Biochemist: What is the target, and where is its site?

Structural biologist: It is Gp26 from Streptomyces phage phiC31, or possibly one domain of it. The site is a mostly helical surface with both hydrophobic and charged side chains.

Biochemist: The target sequence is: MPAPAQIFTQRDRLTLGAMGPKTQAAYVIISGWIATGRYGPGDKLPSERAMCEDLGIGRTALRQVLAKLVAEGILEVHQRSAYRVPSGMRISWVIEDHGANEATAPTIDSAAEALTAGVRSAYADEDTTTLAHILFNVVGPLRMKLVTDGRFEVERGRTWEAREGGIFVTLSPN

The starting design, a 74-residue minibinder, is: MISEKDYKKLYKKIKKVEKKYKKLGYKRAGLGFSEYLSDSGIYVISVIVLWLDENGEIVDETYITLLIEDEEEQ

Modelled complex:
Amino acid sequence: MPAPAQIFTQRDRLTLGAMGPKTQAAYVIISGWIATGRYGPGDKLPSERAMCEDLGIGRTALRQVLAKLVAEGILEVHQRSAYRVPSGMRISWVIEDHGANEATAPTIDSAAEALTAGVRSAYADEDTTTLAHILFNVVGPLRMKLVTDGRFEVERGRTWEAREGGIFVTLSPN
Amino acid sequence: MISEKDYKKLYKKIKKVEKKYKKLGYKRAGLGFSEYLSDSGIYVISVIVLWLDENGEIVDETYITLLIEDEEEQ
């Protein structure tokens, strides 16, 4: 029952030791499509044939990658091996003196990363000490609450809110 | 409660990430350790690592999070 809150975007890529090099590379590439928003919540991935061609791997290797991504909750498999990004969740945040933003994300881990990226962007012009403080003492706690209590509420179809250090976060089903 | 096994797992993950970022030429600026007990009773530990470039600017961060279930559940 580990939460998807572990550093899965980087860690998932690093834990592919059972796959061959080309298969590991494909896993990283497809994960990257989802992490960067090339395929967002609810989107269909290309056909298996198209992906095999694009990634330079055989169908057996591709299916290993897709099965792993489905097992990790990053993709959903539908009829006739159609793969989609889950509809996921909507995360929004309001930062005092820096404004508001929002994103949709297929998983709680990707929502946590969107929050982190947004906060980092908002504080991009601040000195290093201020940015470090925010990342350690505000974003860190928010991420811990998000990946536990936030995930719990959203999995049950409810909206969740939290506040830390001048940042207000809302998480809801998409 | 954090067990010795959990500390070793966390330390191993930190060392792996440090090796990766050292190869990229980035320096570790700081390492933070935090704990949280969720409303649903999940105990969480998190390590936050900040990475600096040659100019001393924070260019990346890593959050390593472990969720610790109640041991009586086993």
């Amino acid at each position: 029952m580990p939460a998807p809150a572990q550093i899965f975007t980087q860690r998932d890529r690093l834990t592919l030791g059972a796959m061959g090099p080309k298969t590991q590379a494909a896993y990283v590439i497809i994960s990257g499509w989802i992490a960067t928003g090339r395929y967002g919540p609810g989107d269909k991935l290309p056909s298996e044939r198209a992906m095999c061609e694009d990634l330079g791997i055989g169908r057996t290797a591709l299916r290993q990658v897709l099965a792993k991504l489905v097992a990790e909750g990053i993709l959903e498999v539908h009829q006739r091996s159609a793969y989609r990004v889950p509809s996921g969740m909507r995360i929004s945040w309001v930062i005092e003196d820096h404004g508001a933003n929002e994103a949709t994300a297929p998983t709680i881990d990707s929502a946590a990363e969107a929050l982190t990226a947004g906060v980092r962007s908002a504080y991009a012009d601040e000195d290093t000490t201020t940015l470090a403080h925010i990342l350690f003492n505000v974003v860190g706690p928010l991420r811990m609450k998000l990946v536990t209590d936030g995930r719990f509420e959203v999995e049950r179809g409810r909206t969740w809110e939290a506040r830390e250090g001048g940042i207000f976060v809302t998480l809801s089903p998409n | 409660m954090i067990s010795e096994k959990d500390y070793k797992k966390l330390y191993k993950k930190i060392k792996k990430v440090e090796k990766k970022y050292k190869k990229l030429g980035y320096k570790r600026a700081g390492l933070g350790f935090s704990e949280y007990l969720s409303d649903s009773g999940i105990y969480v530990i998190s390590v936050i690592v900040l990475w600096l470039d040659e100019n001393g600017e924070i260019v990346d961060e890593t959050y390593i999070t472990l969720l610790i279930e109640d041991e009586e559940e086993q």

Structural biologist: All the structures and binding outcomes here are computer predictions, not measurements. Each mutant is built on and compared with the reference, the best design so far.

Biochemist: What do the binder substitutions S3T and S40I do?

Structural biologist: Both sit in loops: S3 has no lasting contact, and S40 grazes target D149. The mutant is predicted to bind better and becomes the reference. I40 rests against target F152 and forms a backbone hydrogen bond to D149. T3 stays unengaged, so I40 is the likelier contributor.

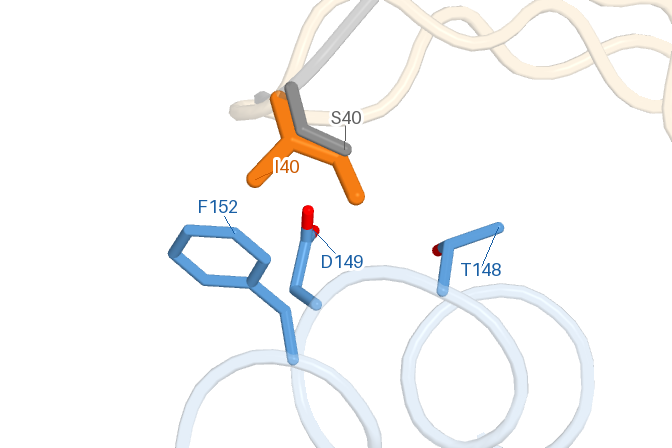
S40I near target T148, D149 and F152, with the old side chain gray, the new one orange and target residues blue. In every panel, a dashed line is a polar contact in that particular model; some don't hold up in repeat predictions, and the text doesn't count them.

Biochemist: And S38H with D39R?

Structural biologist: S38, on strand 1, touches target T148. Loop residue D39 makes a backbone hydrogen bond to target D149, despite their like charges. The pair is predicted to weaken binding greatly. No reliable pose emerges, so crowding by the larger side chains is only a guess.

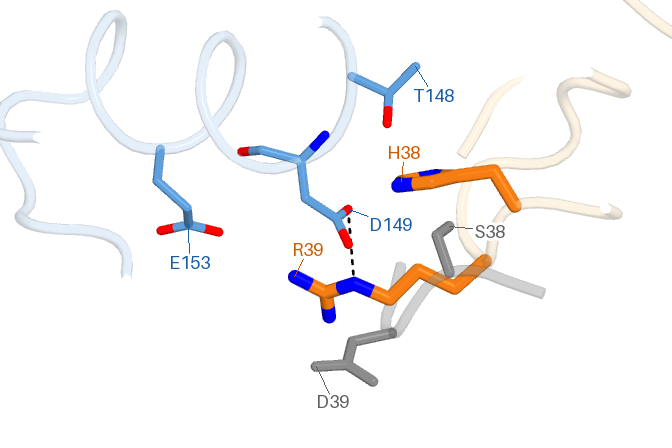
S38H and D39R near target T148, D149 and E153.

Biochemist: What about L31M and V44E?

Structural biologist: L31, on strand 1, brushes target F136, while V44, on strand 2, lies against target M144. This mutant ranks worse. Both contacts persist in a shifted pose, but a carboxylate probably suits the hydrophobic methionine poorly.

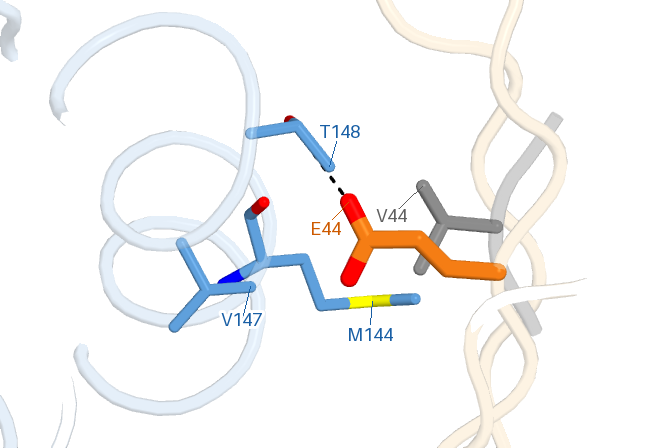
V44E beside target M144, V147 and T148.

Biochemist: How do K20I and E61Y fare?

Structural biologist: K20, in the helix, has no stable partner. E61, on strand 3, touches target T116 and forms a salt bridge with R120. The substitutions are expected to help, and both enter the reference. I20 stays free, while Y61 meets target R120, L131 and L135, and binder D60 takes over the salt bridge as the pose adjusts. The ring plausibly adds hydrophobic cover without costing the charge pair.

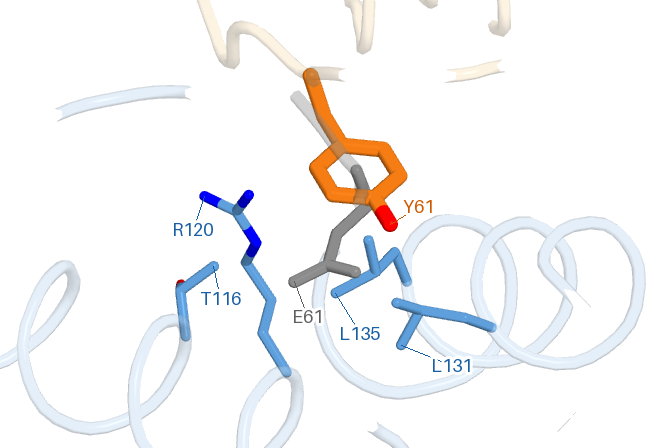
E61Y among target T116, R120, L131 and L135.

Biochemist: What happens with Y26D and D60H?

Structural biologist: Loop residue Y26 has no lasting contact, and D60, on strand 3, pairs with target R120. The mutant is predicted to bind much worse. The binder moves, H60 meets target P4, and D26 remains unengaged. Losing the salt bridge is a likely cause.

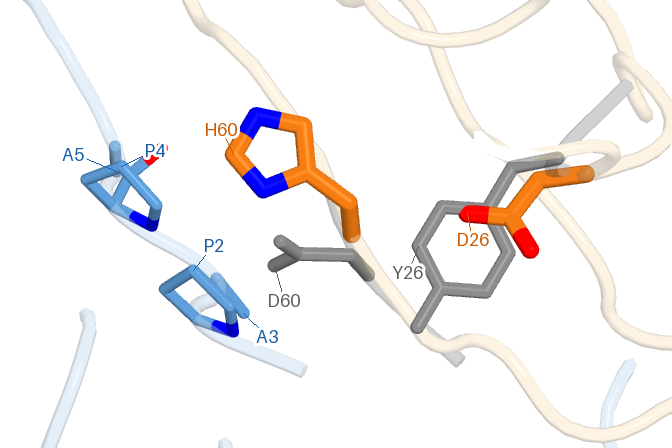
D60H and Y26D with target P2 to A5, the old binder overlaid on the new pose.

Biochemist: And E35L with D60P?

Structural biologist: E35, on strand 1, skims target M144, and D60 holds that same bridge. This pair ranks far worse. Neither new residue keeps a contact, and binder L50 leaves target A132. Proline removes the charge and may also distort the strand.

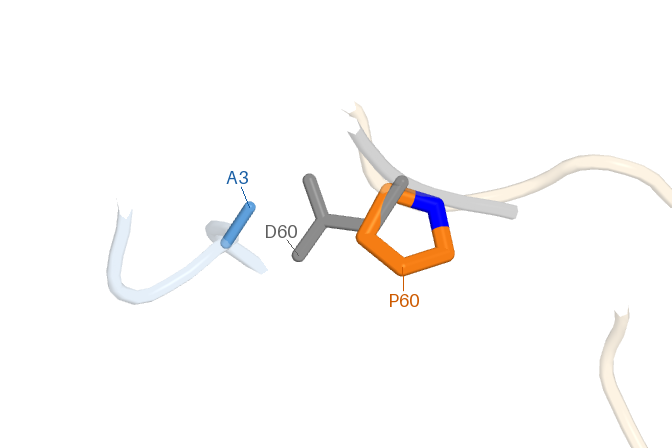
D60P with target A3, the old binder overlaid on the new pose.

Biochemist: What of S38G and L67V?

Structural biologist: S38 sits against target T148, and L67, on strand 3, grazes target V147, T148 and R151. These are expected to hurt badly. V67 settles on V147, but G38 makes only glancing contact, and binder I40 loses its hydrogen bond to target D149. Glycine may loosen the neighboring loop.

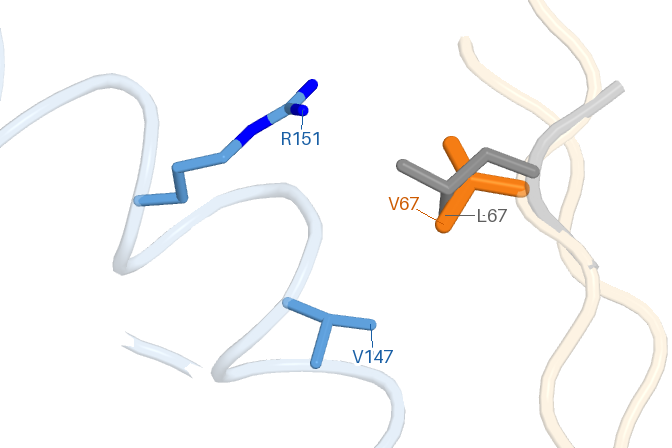
L67V near target V147 and R151, the old binder overlaid on the new pose.

Biochemist: How about F33S, S34R and V47T?

Structural biologist: On strand 1, F33 brushes target F136 and S34 touches target M144. V47, on strand 2, has no regular partner. The trio is predicted to weaken binding. R34 hydrogen-bonds to target N137 and the F136 backbone and touches P141 and M144, while S33 and T47 hold no contacts. Those gains don't explain the result, though replacing two hydrophobic residues might unsettle the fold.

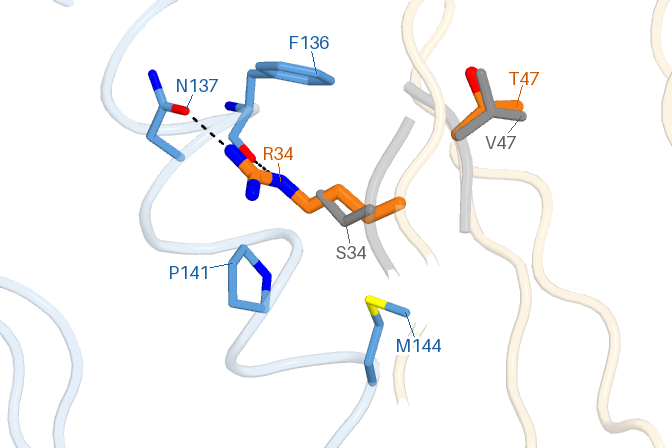
S34R and V47T with target F136, N137, P141 and M144.

Biochemist: What do D39V, V44L and D60L do?

Structural biologist: The old residues engage target D149, M144 and R120, respectively. This mutant ranks far worse. It has no dependable pose, and although leucine cannot keep the R120 salt bridge, any of the three could contribute.

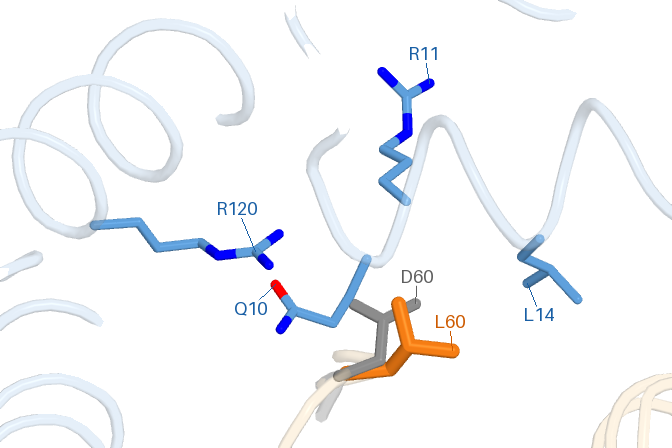
D60L near target Q10, R11, L14 and R120, the mutant overlaid on the earlier pose.

Biochemist: And Y36F with S38D?

Structural biologist: Y36, on strand 1, lies against target M144 and K145 and hydrogen-bonds to D149, while S38 touches target T148. The mutant is predicted to bind much worse. Its placement is uncertain. D38 might repel target D149, but its effect can't be separated from that of the lost tyrosine hydroxyl.

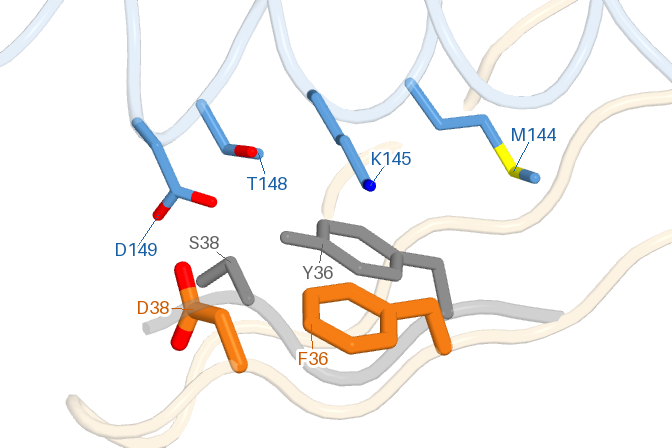
Y36F and S38D near target M144, K145, T148 and D149, the mutant overlaid on the earlier pose.

Biochemist: What if Y36F comes with Y63E?

Structural biologist: Y36 has those same partners. Y63, on strand 3, nestles among target T116, L135, G140 and R143, hydrogen-bonding to the L135 backbone. The pair is expected to hurt greatly. No trustworthy pose results, but glutamate seems a poor replacement for a ring in that partly hydrophobic niche.

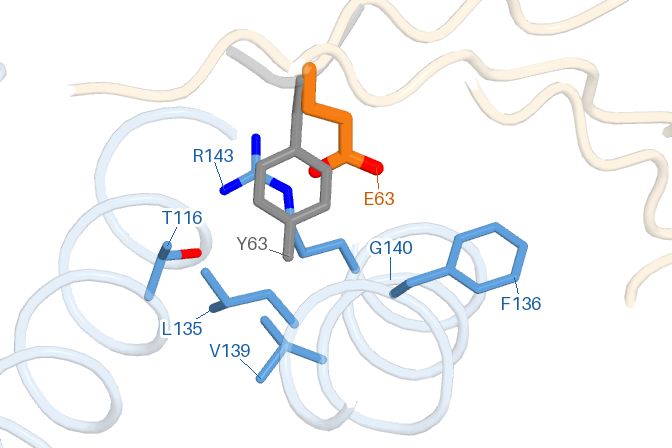
Y63E near target T116, L135, G140 and R143, the mutant overlaid on the earlier pose.

Biochemist: How do I58Y and Y63Q fare?

Structural biologist: Loop residue I58 skims target T128, and Y63 fills its niche. The mutant ranks far worse. Y58 reaches target R120 and L131, while Q63 touches target R143 and hydrogen-bonds to the G140 backbone. These contacts probably can't replace Y63's hold on target L135.

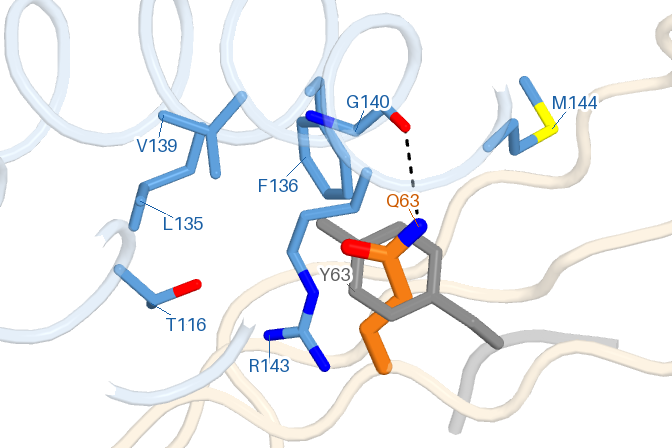
Y63Q among target T116, L135, G140 and R143.

Biochemist: What about F33N and I40V?

Structural biologist: F33 lightly touches target F136, and I40 engages target D149 and F152. The substitutions are predicted to weaken binding sharply. The pose moves and N33 has no partner, but V40 keeps both contacts. The contacts explain little, so F33 may matter for the binder's own structure.

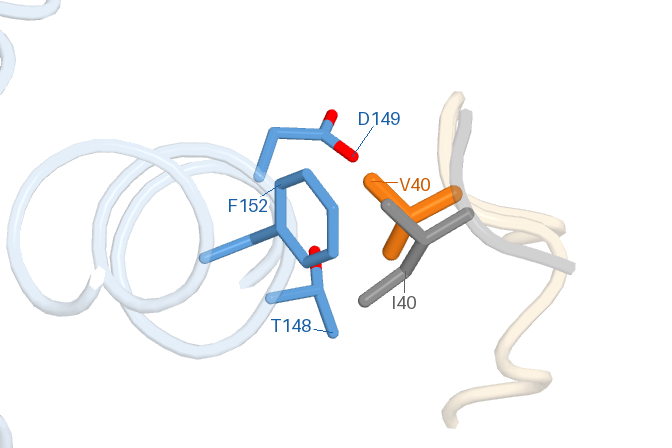
I40V near target T148, D149 and F152, the old binder overlaid on the new pose.

Biochemist: And F33R, I40L and Y63I?

Structural biologist: F33 grazes target F136, I40 meets target D149 and F152, and Y63 bonds to target L135. This combination is predicted to bind far worse. R33 is unengaged, L40 keeps only F152, and I63 retains only target R143. Binder D60 also loses its salt bridge. These losses probably outweigh gains such as a hydrogen bond from binder Y61 to target E113.

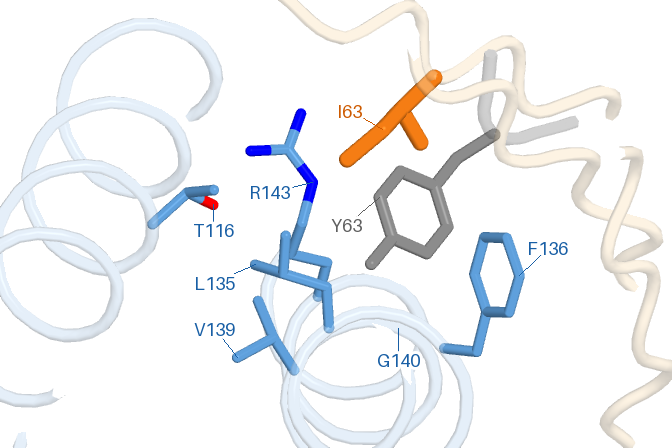
Y63I among target T116, L135, G140 and R143.

Biochemist: What happens with I42T and L50H?

Structural biologist: Both are on strand 2, I42 against target T148 and L50 against target A132. The mutant ranks about the same, so the reference stays. T42 still meets T148, while H50 only brushes A132, suggesting some tolerance for polar side chains here.

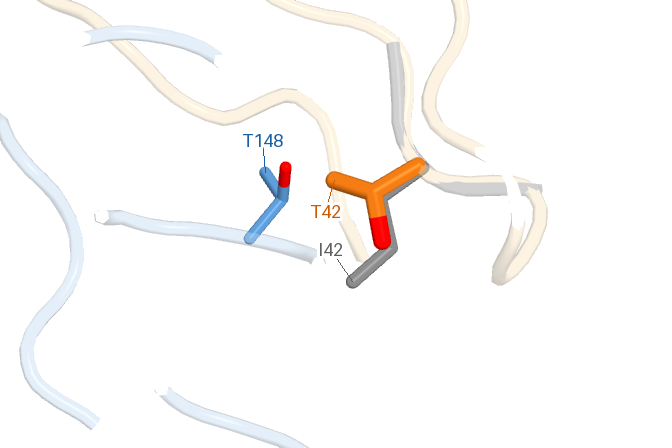
I42T beside target T148, the old binder overlaid on the new pose.

Biochemist: How about L24V, Y36M and I48L?

Structural biologist: L24, in the helix, has no lasting contact. Y36 engages target M144, K145 and D149, and I48, on strand 2, covers target L135 and F136. The trio is predicted to strengthen binding and is kept. V24 stays free, L48 has the same partners, and M36 retains M144 and K145 without the D149 hydrogen bond, which therefore looks dispensable. The hydrophobic fit may improve in the shifted pose, but no single substitution can be credited.

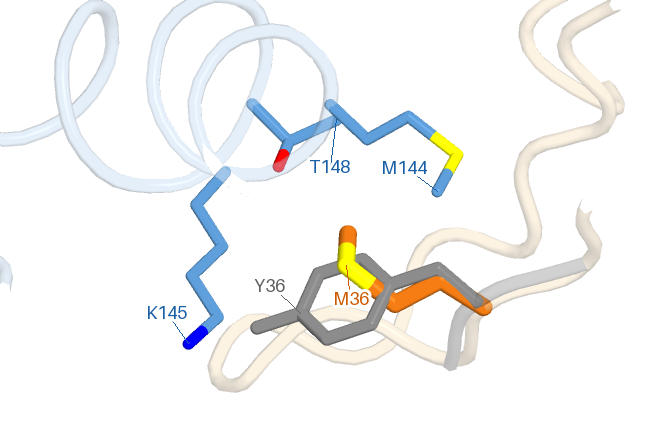
Y36M near target M144, K145 and T148, the old binder overlaid on the new pose.

Biochemist: Which design is best overall?

Structural biologist: That one, carrying S3T, K20I, L24V, Y36M, S40I, I48L and E61Y. It is predicted to bind far better than the start, with a confidently modelled interface. Its sequence is: MITEKDYKKLYKKIKKVEKIYKKVGYKRAGLGFSEMLSDIGIYVISVLVLWLDENGEIVDYTYITLLIEDEEEQ

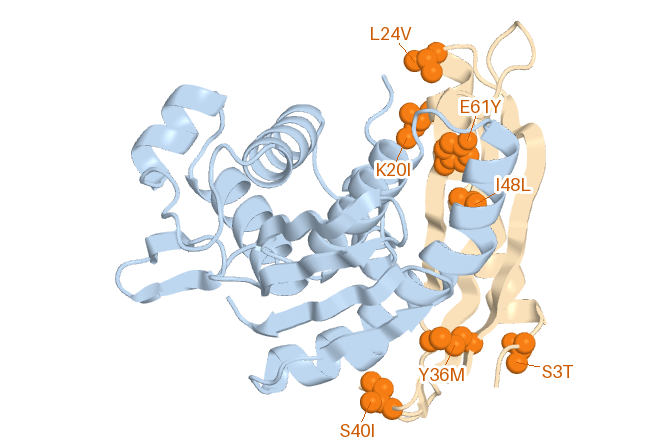
The final complex, with the target pale blue, the binder pale orange and side chains that differ from the start as orange spheres.

Biochemist: So what does this target want from a binder?

Structural biologist: Substitutions always come in groups here, so individual roles are inferred. The predictions favor a largely hydrophobic sheet face, with binder Y61 and Y63 around target L135, an aliphatic residue at 48 on target L135 and F136, and M36 and V44 on target M144. They also favor binder I40 against target F152, backbone hydrogen bonds from 39 and 40 to target D149, serine at 38 beside target T148, and an acid at 60 for target R120. They disfavor mutants that replace binder S38, D60 or Y63, put an acid at 44, or exchange F33 for a polar residue.